# Interface chemistry of a minibinder against a Vagococcus DUF1858 protein

This site on the DUF1858 domain-containing protein from Vagococcus posed a mixed chemical problem. Exposed methionines and other nonpolar groups lay among lysines and an arginine, so a binder had to cover a greasy surface while accommodating charges that are costly to bury. All structures and outcomes were predicted computationally, not measured by experiment.

Target sequence: MIKISKEATVFDLIETYPKIKDILIELGLNGVENPLMLRTAGKKMTVFKGAKMKKIPWDDVVNKFQENGIIFEEEAE

Starting 80-residue minibinder: PTLRDQVLDFIRENEPILVEKMDWWQAFRQAYKVARALVARKHAGSGATPGEKEAEQERLLLAAAELLLERFREKLARDQ

Modelled complex:
């Protein structure tokens, strides 16, 4: 079980866990396929912001990541 | 106008489509296509290596990302 932060950038996540790239493509965030886009836009974007801006329900994101053995760490609320 | 100005003007002129009708990745992909075409046109006749073209594109895209992120933050604030 891999735990990731909602605050981590897409660039950092894919650099650490390359399989996240495929997960994001399956969710419809296809821009991560392009290395130049990843190294530019990906350094300014998080999965949470990307899903919000693309209007992907967060539950769908969480479920897809869980299918791949990944969970988001919750901040204290 | 510089290539940077041209990329940023593309974003400003097309903001209703880029910000209101697309997500941030789709909008950034449009800026990427414009930047790639502009660099290719500037270097028609083989004036630059692939690495030099990519470095120029990267600089343009960092500027584009900053502007687009600002516009999407403004949109998200409006939609609250």
């Amino acid at each position: 079980m891999i735990k990731i932060s909602k605050e981590a950038t897409v660039f950092d996540l894919i650099e650490t866990y390359p399989k996240i790239k495929d997960i994001l493509i399956e969710l419809g965030l296809n821009g991560v396929e392009n290395p130049l886009m990843l190294r530019t836009a990906g350094k300014k974007m998080t999965v949470f912001k990307g899903a919000k801006m693309k209007k992907i329900p967060w539950d769908d994101v969480v479920n897809k990541f869980q299918e791949n053995g990944i969970i988001f760490e919750e901040e204290a609320e | 106008p510089t290539l940077r100005d041209q990329v940023l003007d593309f974003i400003r002129e097309n903001e209703p489509i880029l910000v209101e009708k697309m997500d941030w990745w789709q909008a950034f992909r449009q800026a990427y296509k414009v930047a790639r075409a502009l660099v290719a046109r500037k270097h028609a006749g083989s004036g630059a290596t692939p690495g030099e073209k990519e470095a120029e594109q990267e600089r343009l895209l960092l500027a584009a990302a900053e502007l687009l992120l600002e516009r999407f933050r403004e949109k998200l604030a409006r939609d609250q």

Initially, binder helix 2 laid aromatic side chains on target Met37, Ala41 and their neighbors, while helix 3 reached target Leu36, Arg39, Thr40, Lys44 and Met53. Each trial was made on, and compared with, the best design so far, called the template.

## Helix 3 beside target Leu36 and Arg39

Trial 1 changed binder Leu61 to Phe and Leu62 to Ala. Both leucines had rested on target Thr40, and Leu61 also on Leu36. The calculation disfavored the pair. No reliable bound arrangement emerged, so crowding by the ring and lost packing at the alanine remained conjectures.

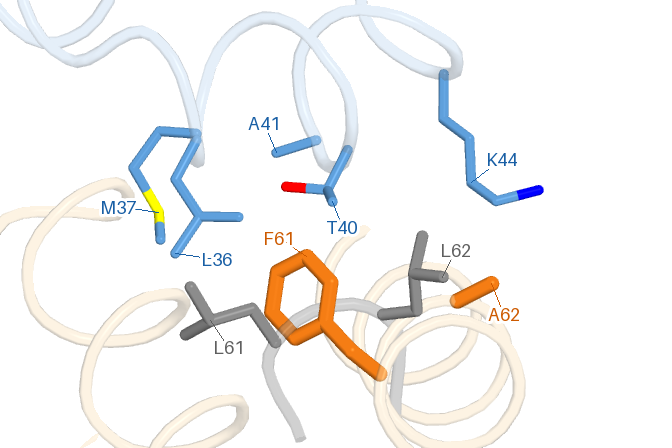
Binder Leu61 to Phe and Leu62 to Ala, with old side chains gray, new ones orange, and target residues including Leu36 and Thr40 blue. Throughout, dashed lines are the polar contacts of just the one model drawn; the text goes by what most predictions agree on, which may be fewer bonds.

Trial 2 changed binder Glu54 to Thr and Glu58 to Lys. Each glutamate had touched target Leu36 and formed a salt bridge with Arg39. The variant was predicted to bind more weakly. Its placement was uncertain, but removing both acids and adding a positive charge near an arginine plausibly turned attraction into repulsion.

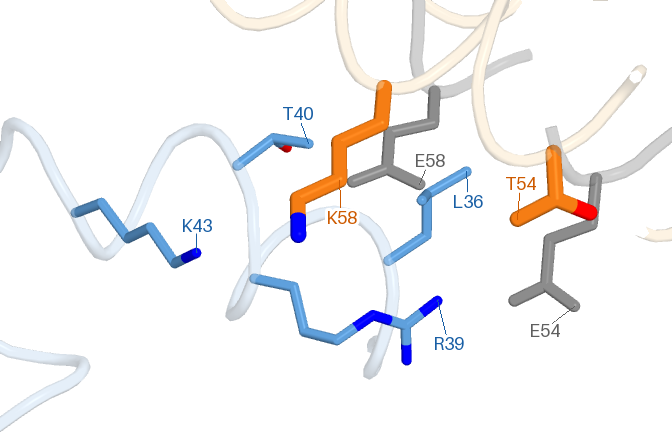
Binder Glu54 to Thr and Glu58 to Lys near target Leu36, Arg39 and Lys43.

In trial 3, binder Gln57 to Met and Leu61 to Ile altered two residues lying against target Leu36, the leucine also meeting Thr40. The variant underperformed in silico, leaving the starting design as the template. The modelled complex was too uncertain to explain why.

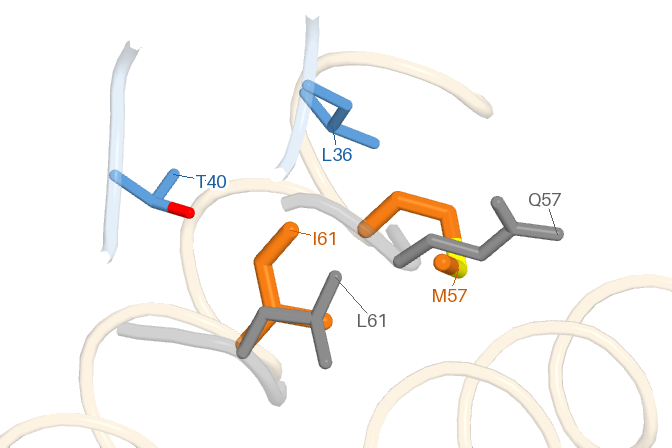
Binder Gln57 to Met and Leu61 to Ile beside target Leu36 and Thr40.

## Around target Met37

Trial 4 changed binder Arg29 to Ile, at a position touching target Met37. Predicted binding was essentially unchanged, and the template was kept. Isoleucine preserved that contact, although binder Tyr32 lost its own with Met37. The arginine's charge therefore seemed dispensable.

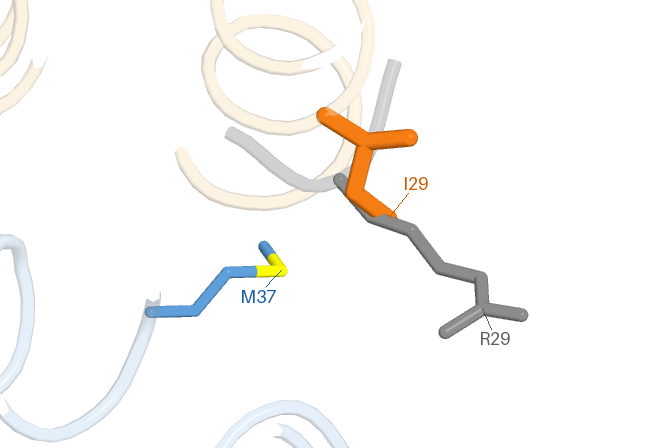
Binder Arg29 to Ile beside target Met37.

Trial 5 combined binder Arg29 to Lys, against target Met37, with Leu76 to Ile, where the leucine had grazed target Met53. The variant came out level in the prediction and was not adopted. Lys29 still met Met37, while Ile76 had no lasting contact, suggesting that little had been gained or lost.

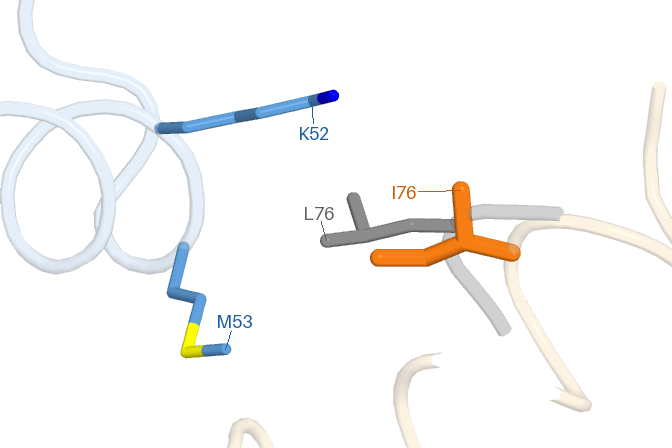
Binder Leu76 to Ile near target Lys52 and Met53.

Trial 6 changed binder Phe28 to Met, replacing a ring that lay on target Met37 and Ala41. The edit was favored by the calculation and entered the template. Met28 retained only Ala41. Elsewhere, binder Trp24 left target Met53 and gained a hydrogen bond to the Ala41 backbone, and binder Glu66 paired with target Lys44. The slimmer, flexible side chain may have let its neighbors settle more favorably.

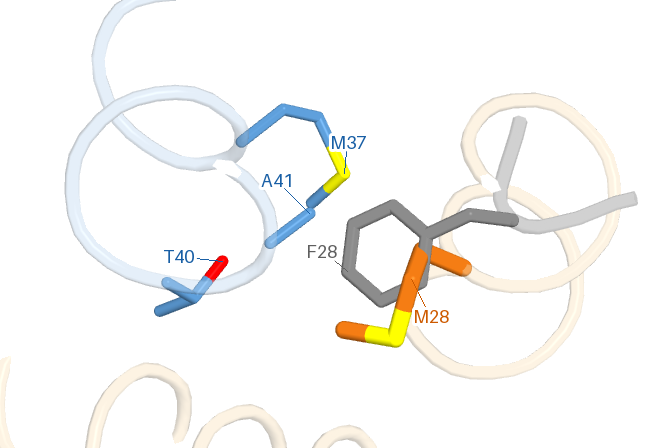
Binder Phe28 to Met with target Met37, Thr40 and Ala41.

## The charged edge and the outer surface

Trial 7 changed binder Leu69 to Ala and Arg73 to Asp. The leucine had only brushed target Lys44 and Met45, and the arginine had stood near the like charge of target Lys49. The pair was expected to enhance affinity and was carried forward. Ala69 nestled against Lys44, Asp73 formed a salt bridge with Lys49, and binder Trp25 reached Met45, although some contacts lapsed, including binder Glu66's salt bridge. Replacing repulsion with attraction was a likely contributor, but neither edit was tested alone.

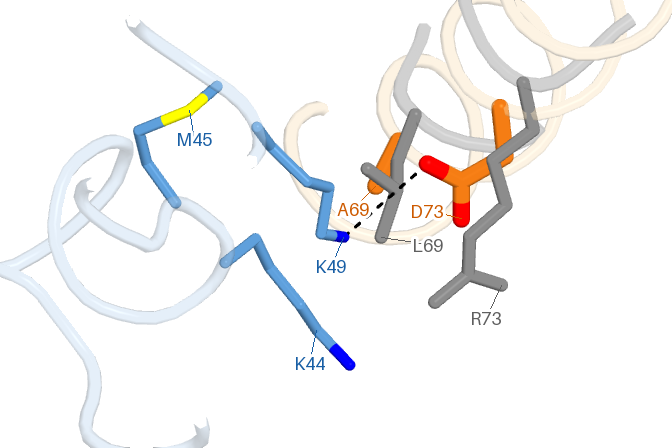
Binder Leu69 to Ala and Arg73 to Asp with target Lys44, Met45 and Lys49.

Trial 8 changed binder Lys42 to His, at a helix 2 position without persistent target contact. The calculation showed no clear preference, so lysine stayed. Histidine also left the target untouched, consistent with a position outside the interface.

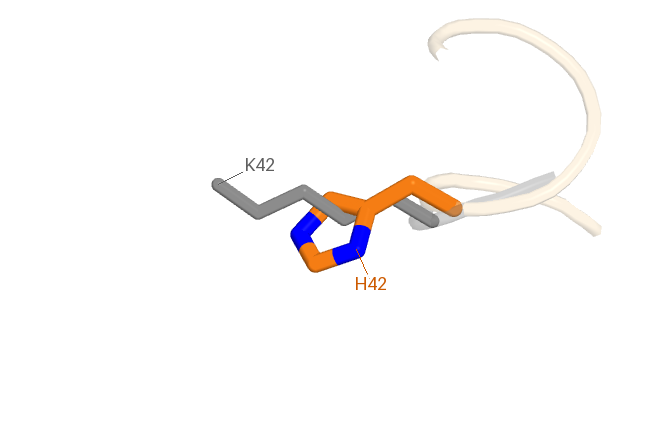
Binder Lys42 to His, with no target residue near enough to draw.

## The nonpolar patch around target Ala41

Trial 9 paired binder Trp24 to Val with Leu61 to Ile. The tryptophan had hydrogen-bonded to the target Ala41 backbone and covered Ala41, Lys44 and Met45, while the leucine had spanned target Leu36 and Thr40. The variant came out far behind in the prediction. Val24 touched Met45 and Met53 without the hydrogen bond, Ile61 kept only Thr40, and binder Glu58 also lost Leu36. Two separate parts of the interface had probably loosened together.

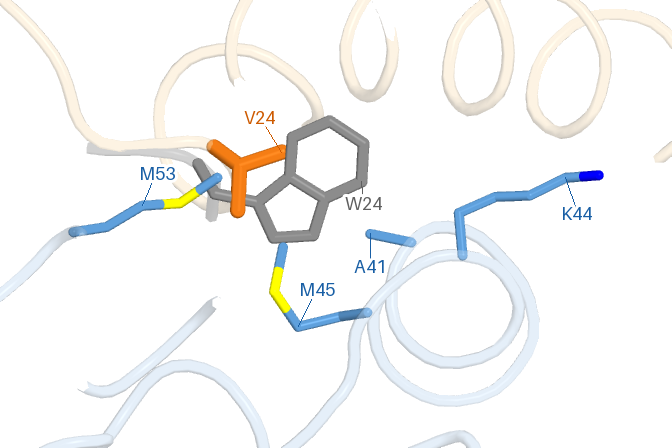
Binder Trp24 to Val with target Ala41, Lys44, Met45 and Met53.

Trial 10 changed binder Trp25 to Phe and Asp73 to Glu. The tryptophan had covered target Gly31, Val32, Met37, Ala41, Gly42 and Met45, and the aspartate had paired with target Lys49. The edits were expected to reduce affinity and were dropped. Glu73 preserved the salt bridge, but Phe25 missed Gly42 and Met45, and binder Trp24 lost its hydrogen bond. The smaller ring was thus the likelier cause, though it was not isolated.

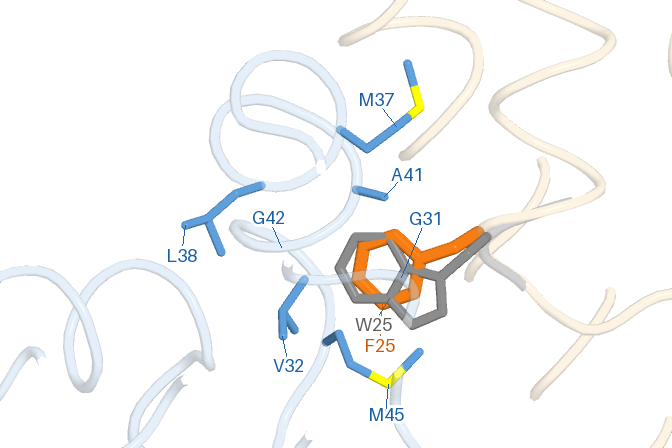
Binder Trp25 to Phe among target Gly31, Val32, Met37, Ala41, Gly42 and Met45.

Trial 11 changed binder Trp24 to Tyr, where the indole had touched target Ala41, Lys44 and Met45 and bonded to the Ala41 backbone. The variant was predicted to bind more tightly and became the template. Tyrosine kept the hydrogen bond and exchanged Lys44 for target Met53. Its ring apparently fitted the methionines better while still offering a hydrogen-bond donor.

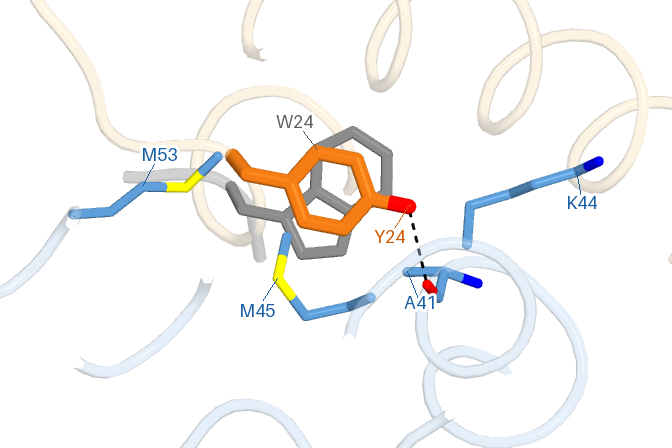
Binder Trp24 to Tyr with target Ala41, Lys44, Met45 and Met53.

Trial 12 combined binder Arg29 to Trp with Glu54 to Tyr. The arginine had by then only skimmed target Met37, and the glutamate had a salt bridge with target Arg39. The pair outperformed the template in silico, and both edits were retained. Trp29 lay across target Asn34 and Met37, whereas Tyr54 made no stable contact. Binder Trp25 also gained target Val10, and binder Met28 gained Met37. Broader nonpolar coverage may have outweighed the lost salt bridge, although the edits' shares were unresolved.

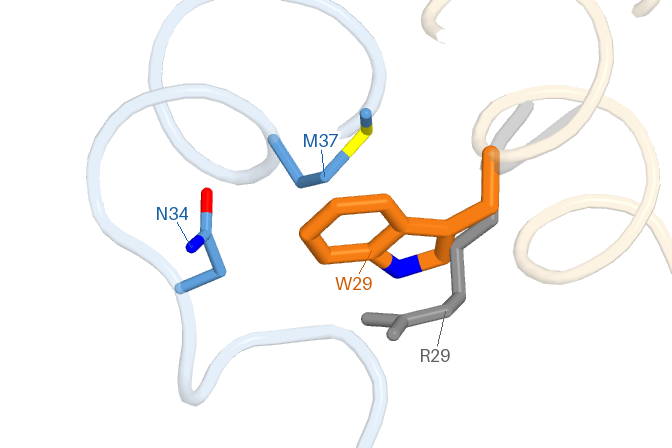
Binder Arg29 to Trp beside target Asn34 and Met37.

## Across helices 2 and 3

Trial 13 changed binder Tyr32 to Ile and Glu58 to Gln. Both had touched target Leu36, with the tyrosine also on Met37 and the glutamate paired with Arg39. The calculation disfavored the variant. Ile32 kept only Met37, and Gln58 met Arg39 through a hydrogen bond. New contacts elsewhere, including binder Tyr54 on Leu36, apparently did not repay the lost charge pair and packing.

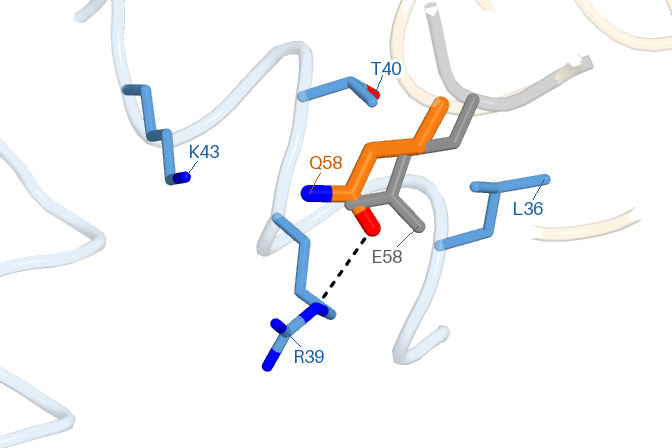
Binder Glu58 to Gln near target Leu36, Arg39, Thr40 and Lys43.

Trial 14 changed binder Met28 to Phe and Ala65 to Gly. The methionine had rested on target Met37 and Ala41, and the alanine had lightly touched target Thr40, Ala41 and Lys44. The variant was predicted to bind much more weakly. Phe28 added Thr40 and Gly65 only grazed Lys44, while binder Trp25 and Trp29 lost target Val10 and Asn34, respectively. The rigid ring may have displaced its neighbors, in keeping with trial 6, and glycine may have destabilized helix 3.

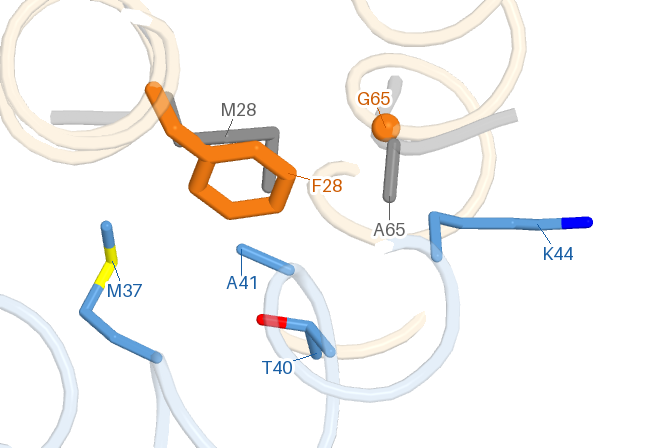
Binder Met28 to Phe and Ala65 to Gly with target Met37, Thr40, Ala41 and Lys44.

Trial 15 changed binder Tyr24 to Asp and Ala69 to Asp. The tyrosine had bonded to the target Ala41 backbone and covered Ala41, Met45 and Met53, while the alanine had met target Lys44. The pair underperformed by a wide margin in silico. Asp69 added a salt bridge with target Lys49, but Asp24 lost Ala41 entirely, and binder Trp25 lost target Val10 and Gly42. Placing a short, charged group among methionines probably cost more than the new bridge returned.

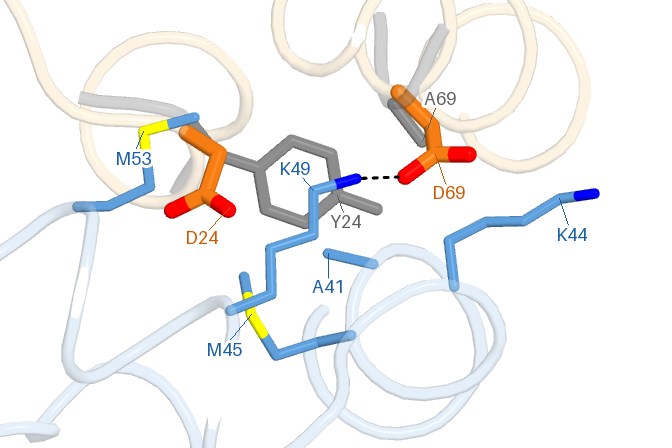
Binder Tyr24 to Asp and Ala69 to Asp with target Ala41, Lys44, Met45, Lys49 and Met53.

## The C-terminal end of the binder

Trial 16 changed binder Asp79 to Glu, at a position with no sustained target contact. Expected affinity stayed about the same, and the template stood. The longer acid found no partner either, presumably remaining in solvent.

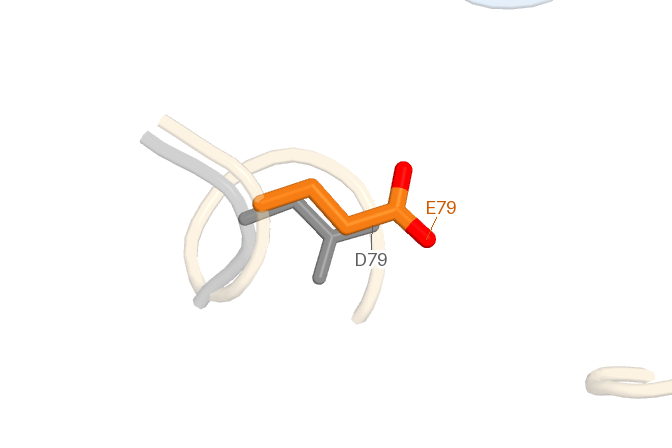
Binder Asp79 to Glu, with no target residue within drawing range.

Trial 17 changed binder Asp73 to Trp and Gln80 to Glu. The aspartate had paired with target Lys49, and the glutamine had brushed target Lys52. The variant came out behind in the prediction. Trp73 spread over Lys49, Lys52 and Met53, Glu80 made no lasting contact, and binder Trp25 lost target Val10 and Met45. Added bulk seemed a poor substitute for the salt bridge, though the second edit could have contributed.

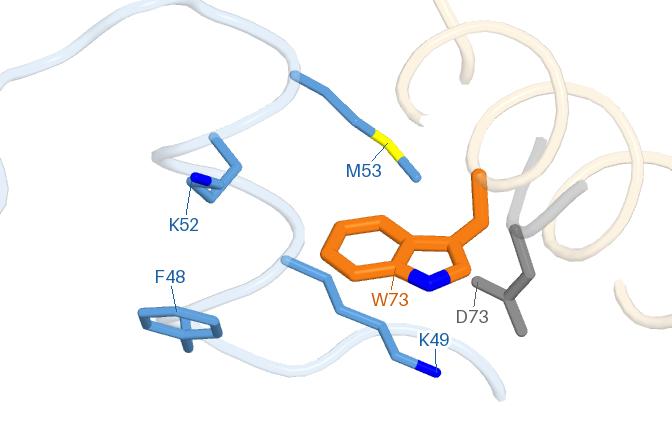
Binder Asp73 to Trp near target Lys49, Lys52 and Met53.

## Packing at target Leu36 and the Gly31 loop

Trial 18 changed binder Leu61 to Asn, replacing a side chain that spanned target Leu36 and Thr40. The edit was expected to reduce affinity and was discarded. Asn61 kept only Thr40, and binder Trp25, Trp29 and Glu58 also lost packing. Since isoleucine had likewise missed Leu36 in trial 9, leucine's shape probably mattered along with its nonpolar character.

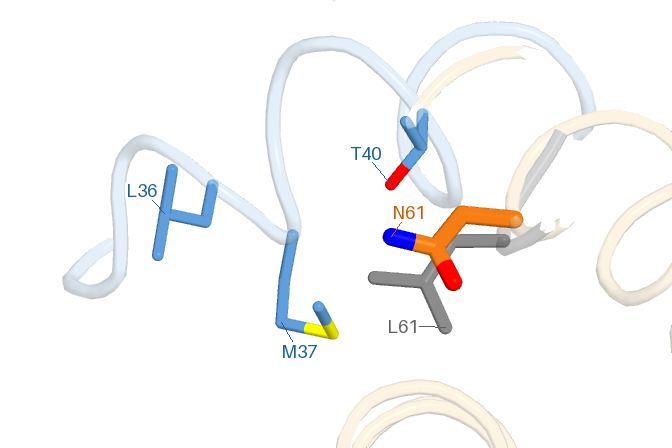
Binder Leu61 to Asn with target Leu36, Met37 and Thr40.

Trial 19 changed binder Trp25 to Ile and Leu76 to Gln. The tryptophan had covered target Val10, Gly31, Val32, Met37, Ala41, Gly42 and Met45, and the leucine had lain on target Lys52 and Met53. The calculation disfavored the pair. Ile25 reached only Gly31, whereas Gln76 kept the leucine's partners and added a hydrogen bond to the Lys52 backbone. That bond apparently could not offset the loss of the broad indole surface.

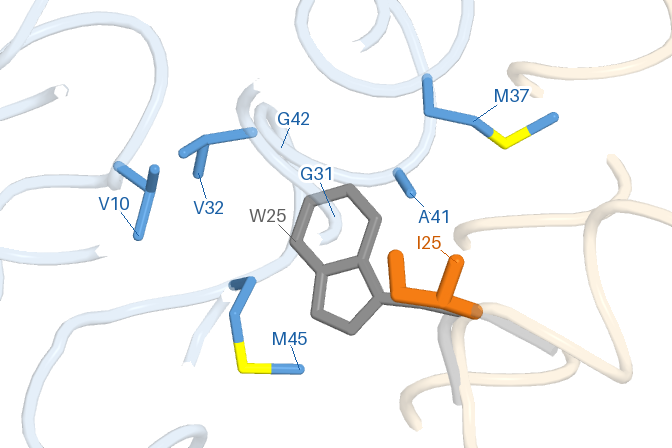
Binder Trp25 to Ile among target Val10, Gly31, Val32, Met37, Ala41, Gly42 and Met45.

## The whole interface

The template from trial 12 was the best design overall and came out far ahead of the start in the prediction. It carried binder Trp24 to Tyr, Phe28 to Met, Arg29 to Trp, Glu54 to Tyr, Leu69 to Ala and Arg73 to Asp, and its interface was modelled with confidence.

Final sequence: PTLRDQVLDFIRENEPILVEKMDYWQAMWQAYKVARALVARKHAGSGATPGEKYAEQERLLLAAAELLAERFDEKLARDQ

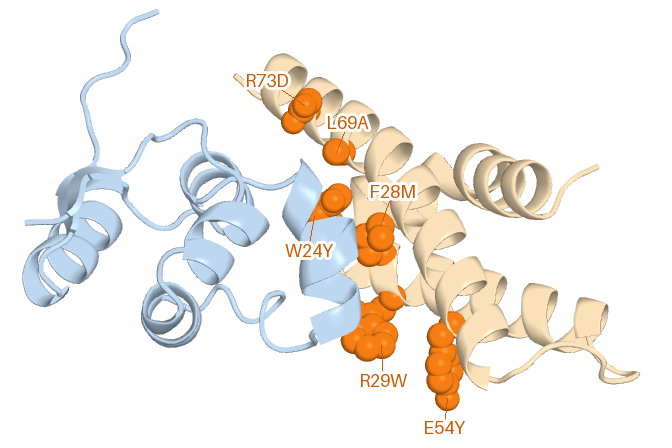
The final complex, with the target pale blue, the binder pale orange, and side chains that differ from the start as orange spheres.

The predictions favored a nonpolar center on binder helix 2. Position 24 suited an aromatic residue able to hydrogen-bond to the target Ala41 backbone, with tyrosine ahead of tryptophan. Position 25 suited a broad tryptophan, and position 28 a flexible methionine over phenylalanine. Binder Trp29 and Tyr32 completed the cover of target Met37. On helix 3, the favored design set Leu61 against target Leu36 and Thr40, Leu62 against Thr40, a small Ala69 against Lys44, and Phe72 and Leu76 against Met53.

Around that center, the predictions favored acids facing the target's positive charges, with binder Glu58 at Arg39 and binder Asp73 at Lys49. The unedited binder Asp23 also paired with target Lys54. The calculations argued against small or charged residues at binder position 24, smaller side chains at 25, replacing leucine at 61, glycine at 65, and neutral or positive residues at 58 and 73, although much of this evidence came from paired edits. Edits at binder positions 42 and 79, which lay clear of the target, made little predicted difference.